Nanobody variants against a Streptomyces BON domain-containing protein

Target sequence: MPEGMLQGIVSRADLLKVFLRPDEDIEEEVRRTVVAYLFPAFSHAIHVNVHEGVVTLRGHVRDTSLVSVAVRLVRAVEGVVDVEPHLTGESTPPTSPESM

Starting nanobody, numbered sequentially rather than by an antibody scheme: QVQLVETGGGLVQPGGSLKLSCAASGSISSFFLLGWYRQAPGKQRELVATMLDDGSTHSEDSVKGRFTISRDNAKNTVYLQMNSLKPEDTAVYYCNAVDTRPRLRIYWGQGTQVTVSS

Structure prediction before any mutation:
Amino acid sequence: MPEGMLQGIVSRADLLKVFLRPDEDIEEEVRRTVVAYLFPAFSHAIHVNVHEGVVTLRGHVRDTSLVSVAVRLVRAVEGVVDVEPHLTGESTPPTSPESM
Amino acid sequence: QVQLVETGGGLVQPGGSLKLSCAASGSISSFFLLGWYRQAPGKQRELVATMLDDGSTHSEDSVKGRFTISRDNAKNTVYLQMNSLKPEDTAVYYCNAVDTRPRLRIYWGQGTQVTVSS
């Protein structure tokens, strides 16, 4: 939707409620900045979904210690309400002793 | 705009040490993340070490225990202490900073060459 048409439809008070970033804009920024910055070799293995400002990250990363960094960076993106990380490492520990 | 300038690179023998410095043109105390990346010829740039605004750090597995990131806010400088250097550490090392206010912005230095050779 062109921004000019939106400006013609709403009052100033309603603009405060409509100023939330579109989910697709948040998704693109997260992918281009956070994912590409932290996981450049694995950016295609990470899915970014955004619904009403809640960012979900799914997929595989080489170093799970970077997951907490990713969450913090995503929270710094304008419009993000919450972050749900579902990122697992290449060597996710099993829930039981080593299989034989 | 923040400018980052790396110094301290050079030629060193395997097992040796270097300390890299990254001078910022402004205050580094407000950056969300400070870090070091490296790039060897023909390879993608890779993360080496980072420090978050809460003081926590992260290092790439291949350098863990050998490299230490630190900072001096009074001098607006970030450091990378590199010990037990190996030929595989040969690369251009880039300083990096991430600011989140008013929005996410990523700044890169021009890089400093580290060569580990006998």
């Amino acid at each position: 939707m062109p921004e000019g048409m939106l400006q013609g439809i709403v009052s100033r008070a309603d603009l405060l409620k409509v100023f939330l970033r579109p989910d697709e804009d948040i998704e693109e920024e997260v992918r281009r900045t956070v994912v590409a910055y932290l996981f450049p070799a694995f950016s295609h293995a990470i899915h970014v979904n955004v619904h009403e400002g809640v960012v979900t990250l799914r997929g595989h990363v080489r170093d799970t210690s970077l997951v907490s960094v990713a969450v913090r960076l995503v929270r710094a993106v304008e419009g993000v309400v919450d972050v749900e990380p579902h990122l697992t490492g290449e060597s996710t520990p099993p829930t039981s002793p080593e299989s034989m | 705009q923040v400018q980052l300038v790396e110094t301290g690179g050079g030629l060193v023998q395997p097992g040796g040490s270097l300390k890299l410095s990254c001078a910022a043109s402004g205050s580094i105390s407000s950056f969300f993340l400070l870090g070091w990346y490296r790039q060897a010829p023909g390879k993608q740039r890779e993360l080496v070490a980072t420090m978050l605004d809460d003081g926590s750090t992260h290092s790439e597995d291949s350098v863990k225990g050998r490299f230490t990131i630190s900072r001096d806010n009074a001098k607006n400088t970030v450091y990378l202490q590199m010990n037990s250097l190996k030929p595989e550490d040969t690369a251009v090392y880039y300083c990096n900073a991430v600011d989140t206010r008013p929005r996410l912005r990523i700044y890169w230095g021009q890089g400093t060459q580290v060569t580990v050779s006998s």

All structures and binding outcomes here were computed, not measured.

1. With L52M and S56A in CDR2, predicted binding was unchanged. Binder L52 had rested against target V69 and R72, whereas methionine kept only V69. Alanine gave up the serine's faint contact with target R72. Neither lost contact appeared to matter much, and the starting design remained the current lead.

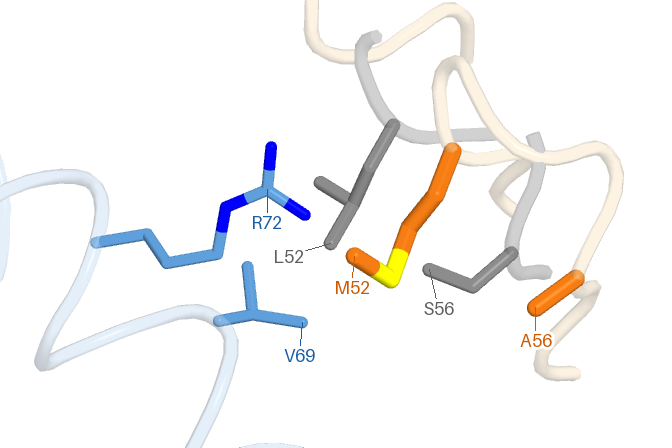
L52M and S56A near target V69 and R72, with old side chains in gray, new ones in orange and target residues in blue. Throughout, dashed lines are the polar contacts of just the one model drawn; a bond that most other predictions lack is treated as absent in the text.

2. L33F in CDR1 and L104K in CDR3 were strongly disfavored by the calculation. The leucines had lain against target Y37 and T33, respectively, but the variant could not be placed reliably on the target. Phenylalanine may have been too bulky, or lysine's charge unsuited to a largely nonpolar patch.

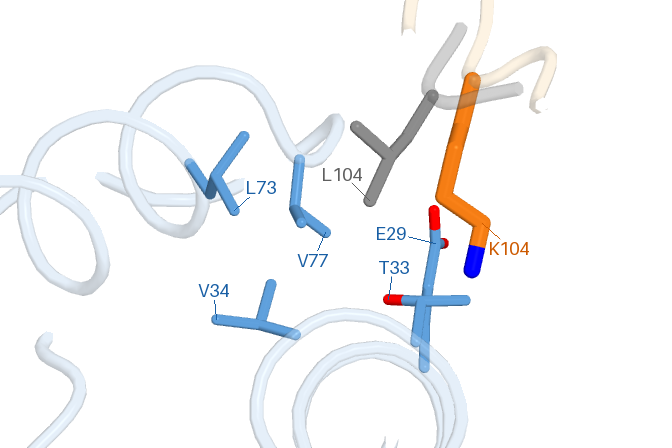
L104K laid onto the earlier design's pose, with target E29, T33, V34, L73 and V77.

3. L52M alone made no appreciable difference to predicted binding. This time methionine retained the leucine's contacts with target V69 and R72, while binder I106 picked up target T33. Position 52 seemed to accept either hydrophobic side chain, and the current lead kept its leucine.

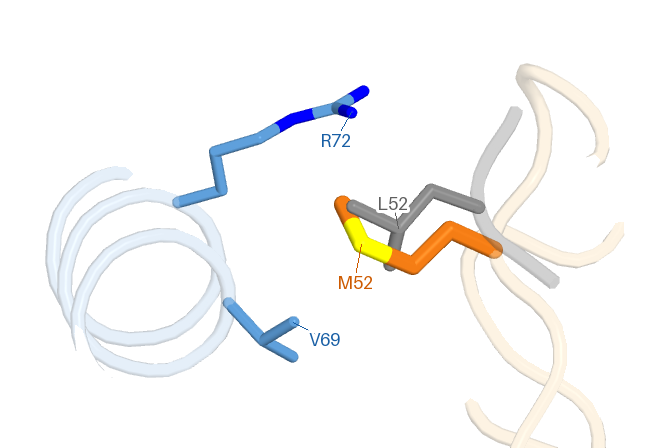
L52M beside target V69 and R72.

4. S59G and I106L left predicted binding about the same. Glycine lost a marginal contact with target D63, and leucine replaced its isomer against target Y37. Elsewhere, binder R103 formed a salt bridge with target E78 and binder L104 made a backbone hydrogen bond with target A76, while binder L47 left target L66. The rearrangement brought no net benefit.

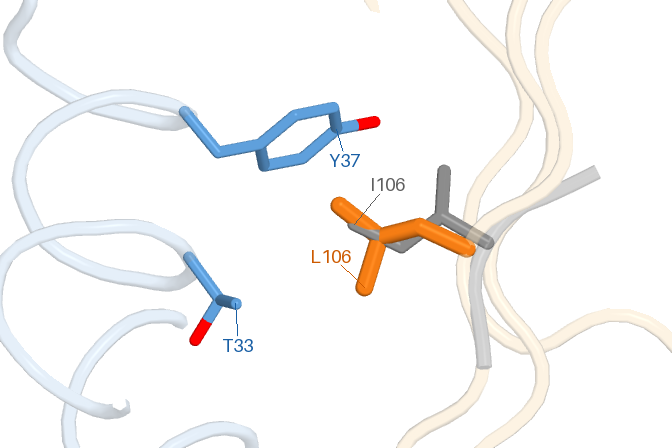
I106L with target T33 and Y37.

5. The calculation was indifferent to N96D with I106M. Aspartate stayed against target Y37 but lost the asparagine's hydrogen bond to it. Methionine reached target T33 as well as Y37, and the salt bridge from binder R103 to target E78 reappeared. Either the hydrogen bond was worth little or these gains offset it.

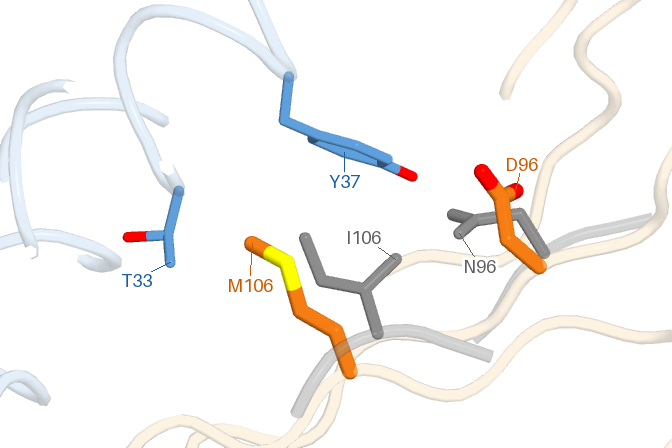
I106M and N96D with target T33 and Y37.

6. D54E with N96R was computed to be highly unfavorable. Binder D54 had formed a salt bridge with target R72, and binder N96 a hydrogen bond with target Y37; the variant had no dependable modelled pose. Because glutamate preserves the charge, the likelier culprit was a long, charged arginine crowding target Y37, although neither substitution was tested alone.

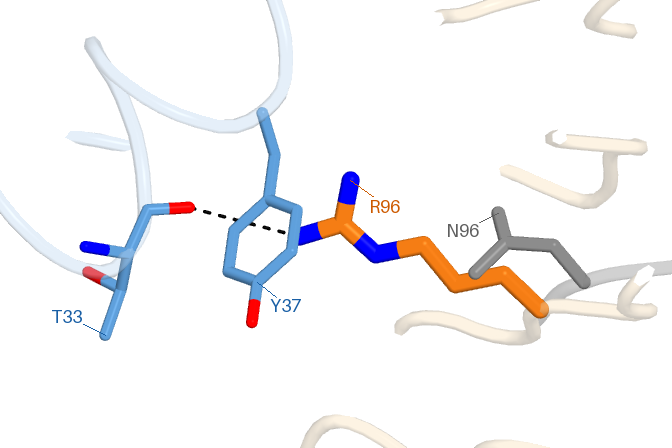
N96R near target T33 and Y37.

7. Predicted binding was unchanged by D54G. Glycine removed the salt bridge to target R72, while binder F32 gained target V69 and binder L104 settled against target A76. The salt bridge thus looked dispensable, as exposed ion pairs often are because water competes for both charges.

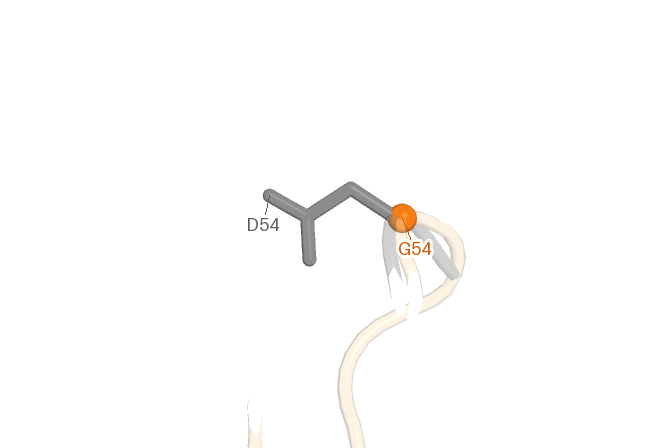
D54G, with the old binder laid onto the new pose and no target residue close enough to draw.

8. D54L and T100N reduced predicted binding. Leucine made no lasting target contact, and asparagine only grazed target A76, where the threonine had sat snugly. Since variant 7 had tolerated losing the salt bridge, a more polar residue at binder position 100 was a plausible cause, though an exposed leucine might also have cost something.

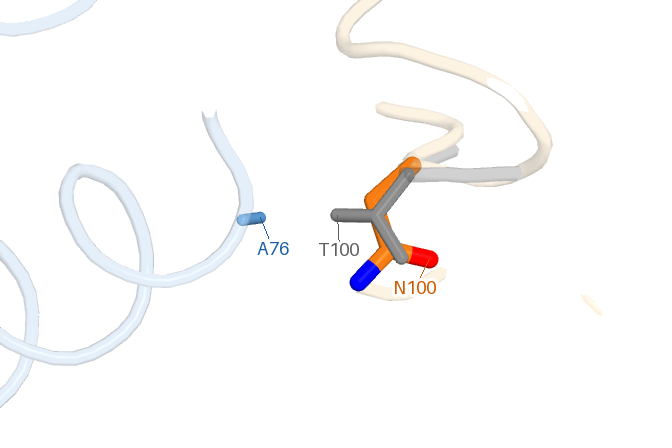
T100N beside target A76.

9. F32G in CDR1 was disfavored by the calculation. The phenyl ring had covered target R72 and L73, and glycine left no steady contact. New contacts from binder L104 and I106 did not compensate. This single substitution suggested that the target helix needed a sizeable side chain here, though glycine may also have loosened the loop.

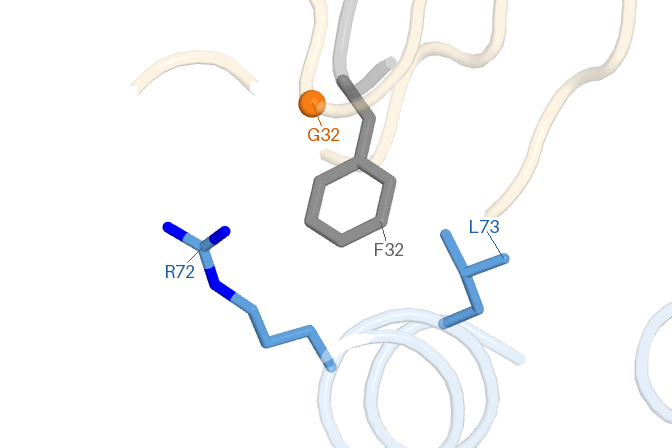
F32G with target R72 and L73.

10. Predicted binding fell with S56R and N96Q. Arginine merely traded a faint contact with target R72 for one with target S68. Glutamine lost the hydrogen bond and most of the contact with target Y37, from which binder V98 also withdrew. The longer amide may have fitted poorly, but an added positive charge near target R72 could also have contributed.

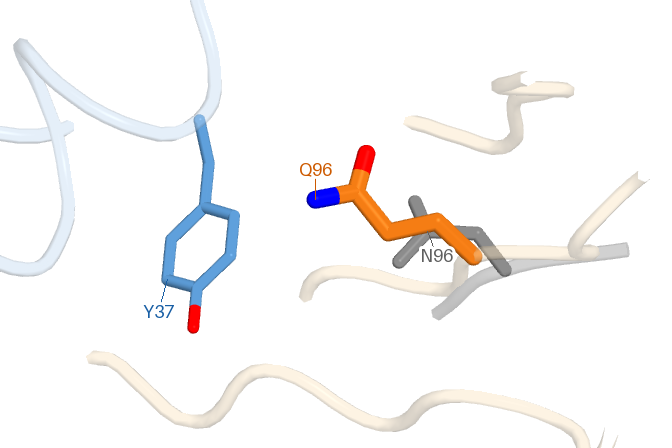
N96Q beside target Y37.

11. R103H and I106F in CDR3 improved predicted binding. Histidine brushed target A76 and E78, where arginine had made no steady contact. Phenylalanine kept target Y37 and added T33, plausibly because a broad ring covers more surface than isoleucine. Binder L104 also lay against target A76 and made a backbone hydrogen bond to it, while binder H58 lost its hydrogen bond to target S65. The credit could not be divided, and both substitutions entered the current lead.

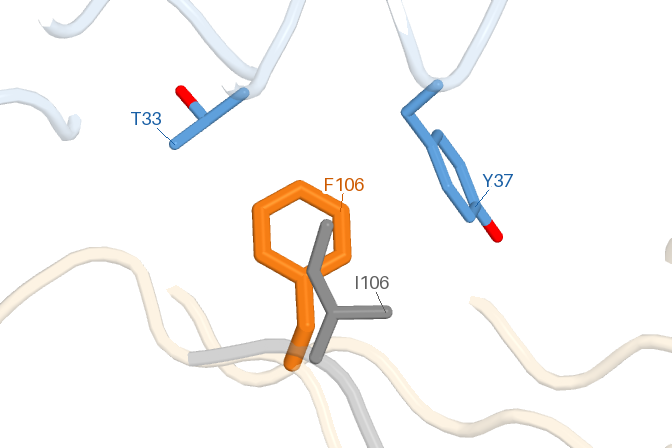
I106F with target T33 and Y37.

12. F32Y was computed to be favorable. Tyrosine touched the same target residues as phenylalanine, V69, R72 and L73, and no hydrogen bond appeared to explain the hydroxyl's advantage. Nearby, binder L33 gained target V69 and L73, and binder L104 gained L73, hinting at a closer fit around the helix. Y32 was carried forward.

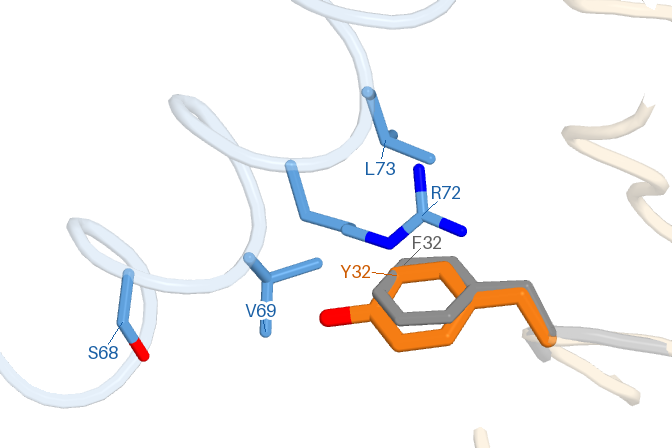
F32Y with target S68, V69, R72 and L73.

13. Predicted binding improved with V98A and T100L. Alanine gave up the valine's contact with target Y37 and only skimmed L73. Leucine extended from target A76, the threonine's partner, to R72 and L73. Burying more nonpolar surface probably outweighed the losses, which included binder N96's hydrogen bond and binder L33's new contacts, although the smaller alanine may have helped too. This variant became the current lead.

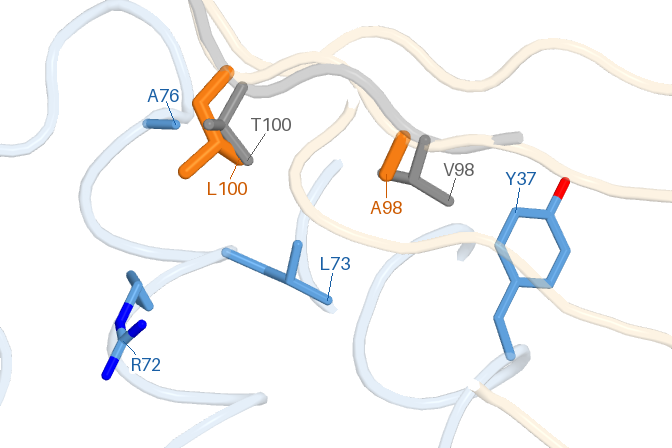
T100L and V98A with target Y37, R72, L73 and A76.

14. H58Y with L100I sharply reduced predicted binding. In the current lead, binder H58 hydrogen-bonded to target D63; tyrosine stayed against D63 and L66 but lost that bond. Isoleucine kept target R72 and A76 but missed L73, perhaps because it branches closer to the backbone than leucine. Either loss could have mattered, and neither substitution was kept.

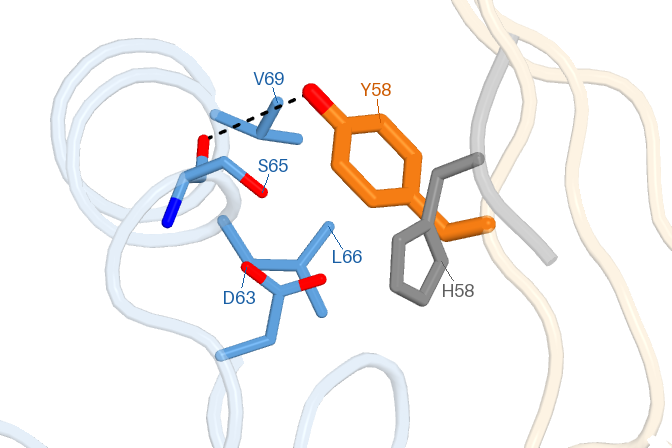
H58Y with target D63, S65, L66 and V69.

15. F106N on its own was strongly disfavored by the calculation. The ring had spanned target T33 and Y37, and with asparagine the complex could no longer be modelled with confidence. Isoleucine, leucine and methionine had all been tolerated in earlier designs, so binder position 106 appeared to need hydrophobic bulk that a small amide could not supply.

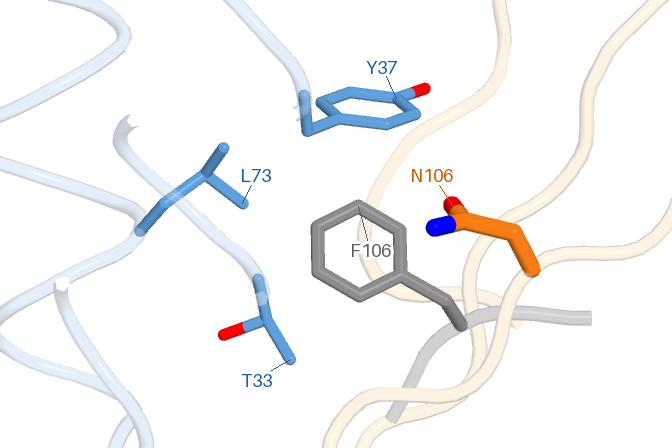
F106N near target T33, Y37 and L73.

16. Y32R and L100Y were computed to be very unfavorable. Both original residues had lain against target R72 and L73, with the leucine also reaching A76. The variant's placement was too uncertain to assign contacts. Arginine could have been repelled by target R72, and tyrosine could have overfilled the leucine's space.

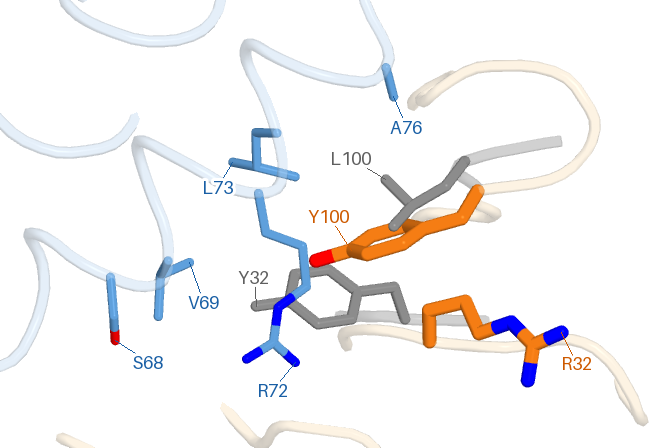
L100Y and Y32R laid onto the earlier design's pose, with target S68, V69, R72, L73 and A76.

17. Predicted binding dropped steeply with D53Y and L100P. Tyrosine added just a glancing contact with target V69, where aspartate had none. Proline retained target R72 and L73 but lost A76. That seemed little for so large a drop, so proline's constraint on the CDR3 backbone, or the new bulk in CDR2, may have added to the cost.

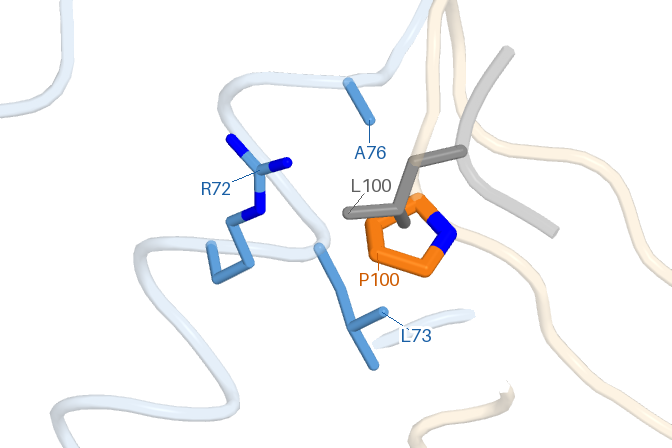
L100P with target R72, L73 and A76.

18. Y32F with H58Y reduced predicted binding. Phenylalanine still covered target R72 and L73 and added V69, but binder L100 lost R72. The new tyrosine exchanged the histidine's hydrogen bond with target D63 for one to the backbone of target S65. Undoing the gain of variant 12 could account for the decline, so H58Y was not shown to be harmful by itself.

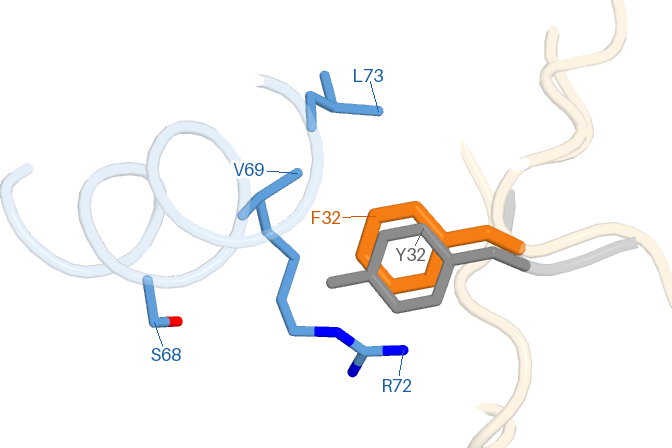
Y32F with target S68, V69, R72 and L73.

19. D53K left predicted binding unchanged. Neither aspartate nor lysine made a lasting target contact, which probably explains why even a charge reversal was tolerated. The current lead kept D53.

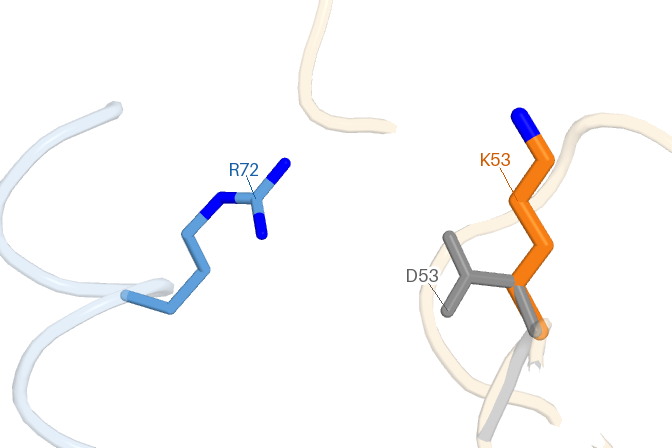
D53K with target R72.

The best design overall was variant 13, which carried F32Y, V98A, T100L, R103H and I106F. Its predicted binding was greatly improved over the start, and its interface was modelled with confidence.

Final sequence: QVQLVETGGGLVQPGGSLKLSCAASGSISSFYLLGWYRQAPGKQRELVATMLDDGSTHSEDSVKGRFTISRDNAKNTVYLQMNSLKPEDTAVYYCNAADLRPHLRFYWGQGTQVTVSS

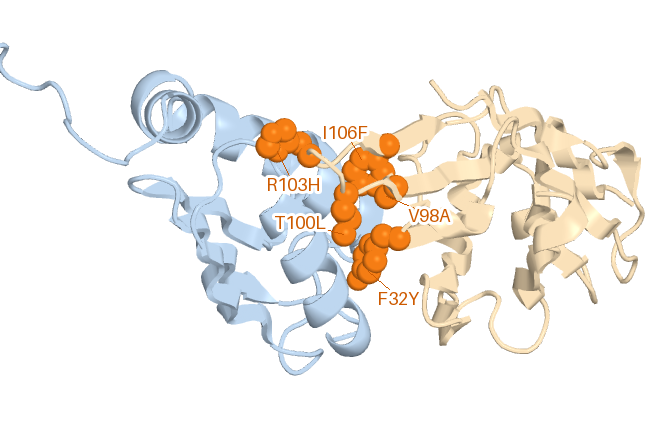
The final complex, with the target in pale blue, the binder in pale orange and side chains that differ from the start as orange spheres.

The predictions favored hydrophobic and aromatic cover of two helical patches on this target. At target R72, L73 and A76, they preferred an aromatic ring at binder position 32, tyrosine over phenylalanine, and leucine at 100, which arrived together with alanine at 98. At target T33 and Y37, they favored a large hydrophobic residue at binder 106, phenylalanine in the best design, with binder framework residues Y37 and W108 also meeting the target's tyrosine.

Around these patches, binder L104 lay against target L73, A76 and V77 and made a backbone hydrogen bond to A76, and binder H103 touched target E78. Binder H58 hydrogen-bonded to target D63, while leucine or methionine at binder 52 served against target V69. Binder positions 53 and 54 each tolerated a change of charge, and salt bridges offered no clear computed advantage.

The clearest things to avoid were glycine at binder position 32 and asparagine at 106, each disfavored alone. Evidence from paired substitutions also argued, less firmly, against positive charge at binder 32 or 104, longer side chains at 96, and asparagine, isoleucine, tyrosine or proline at 100.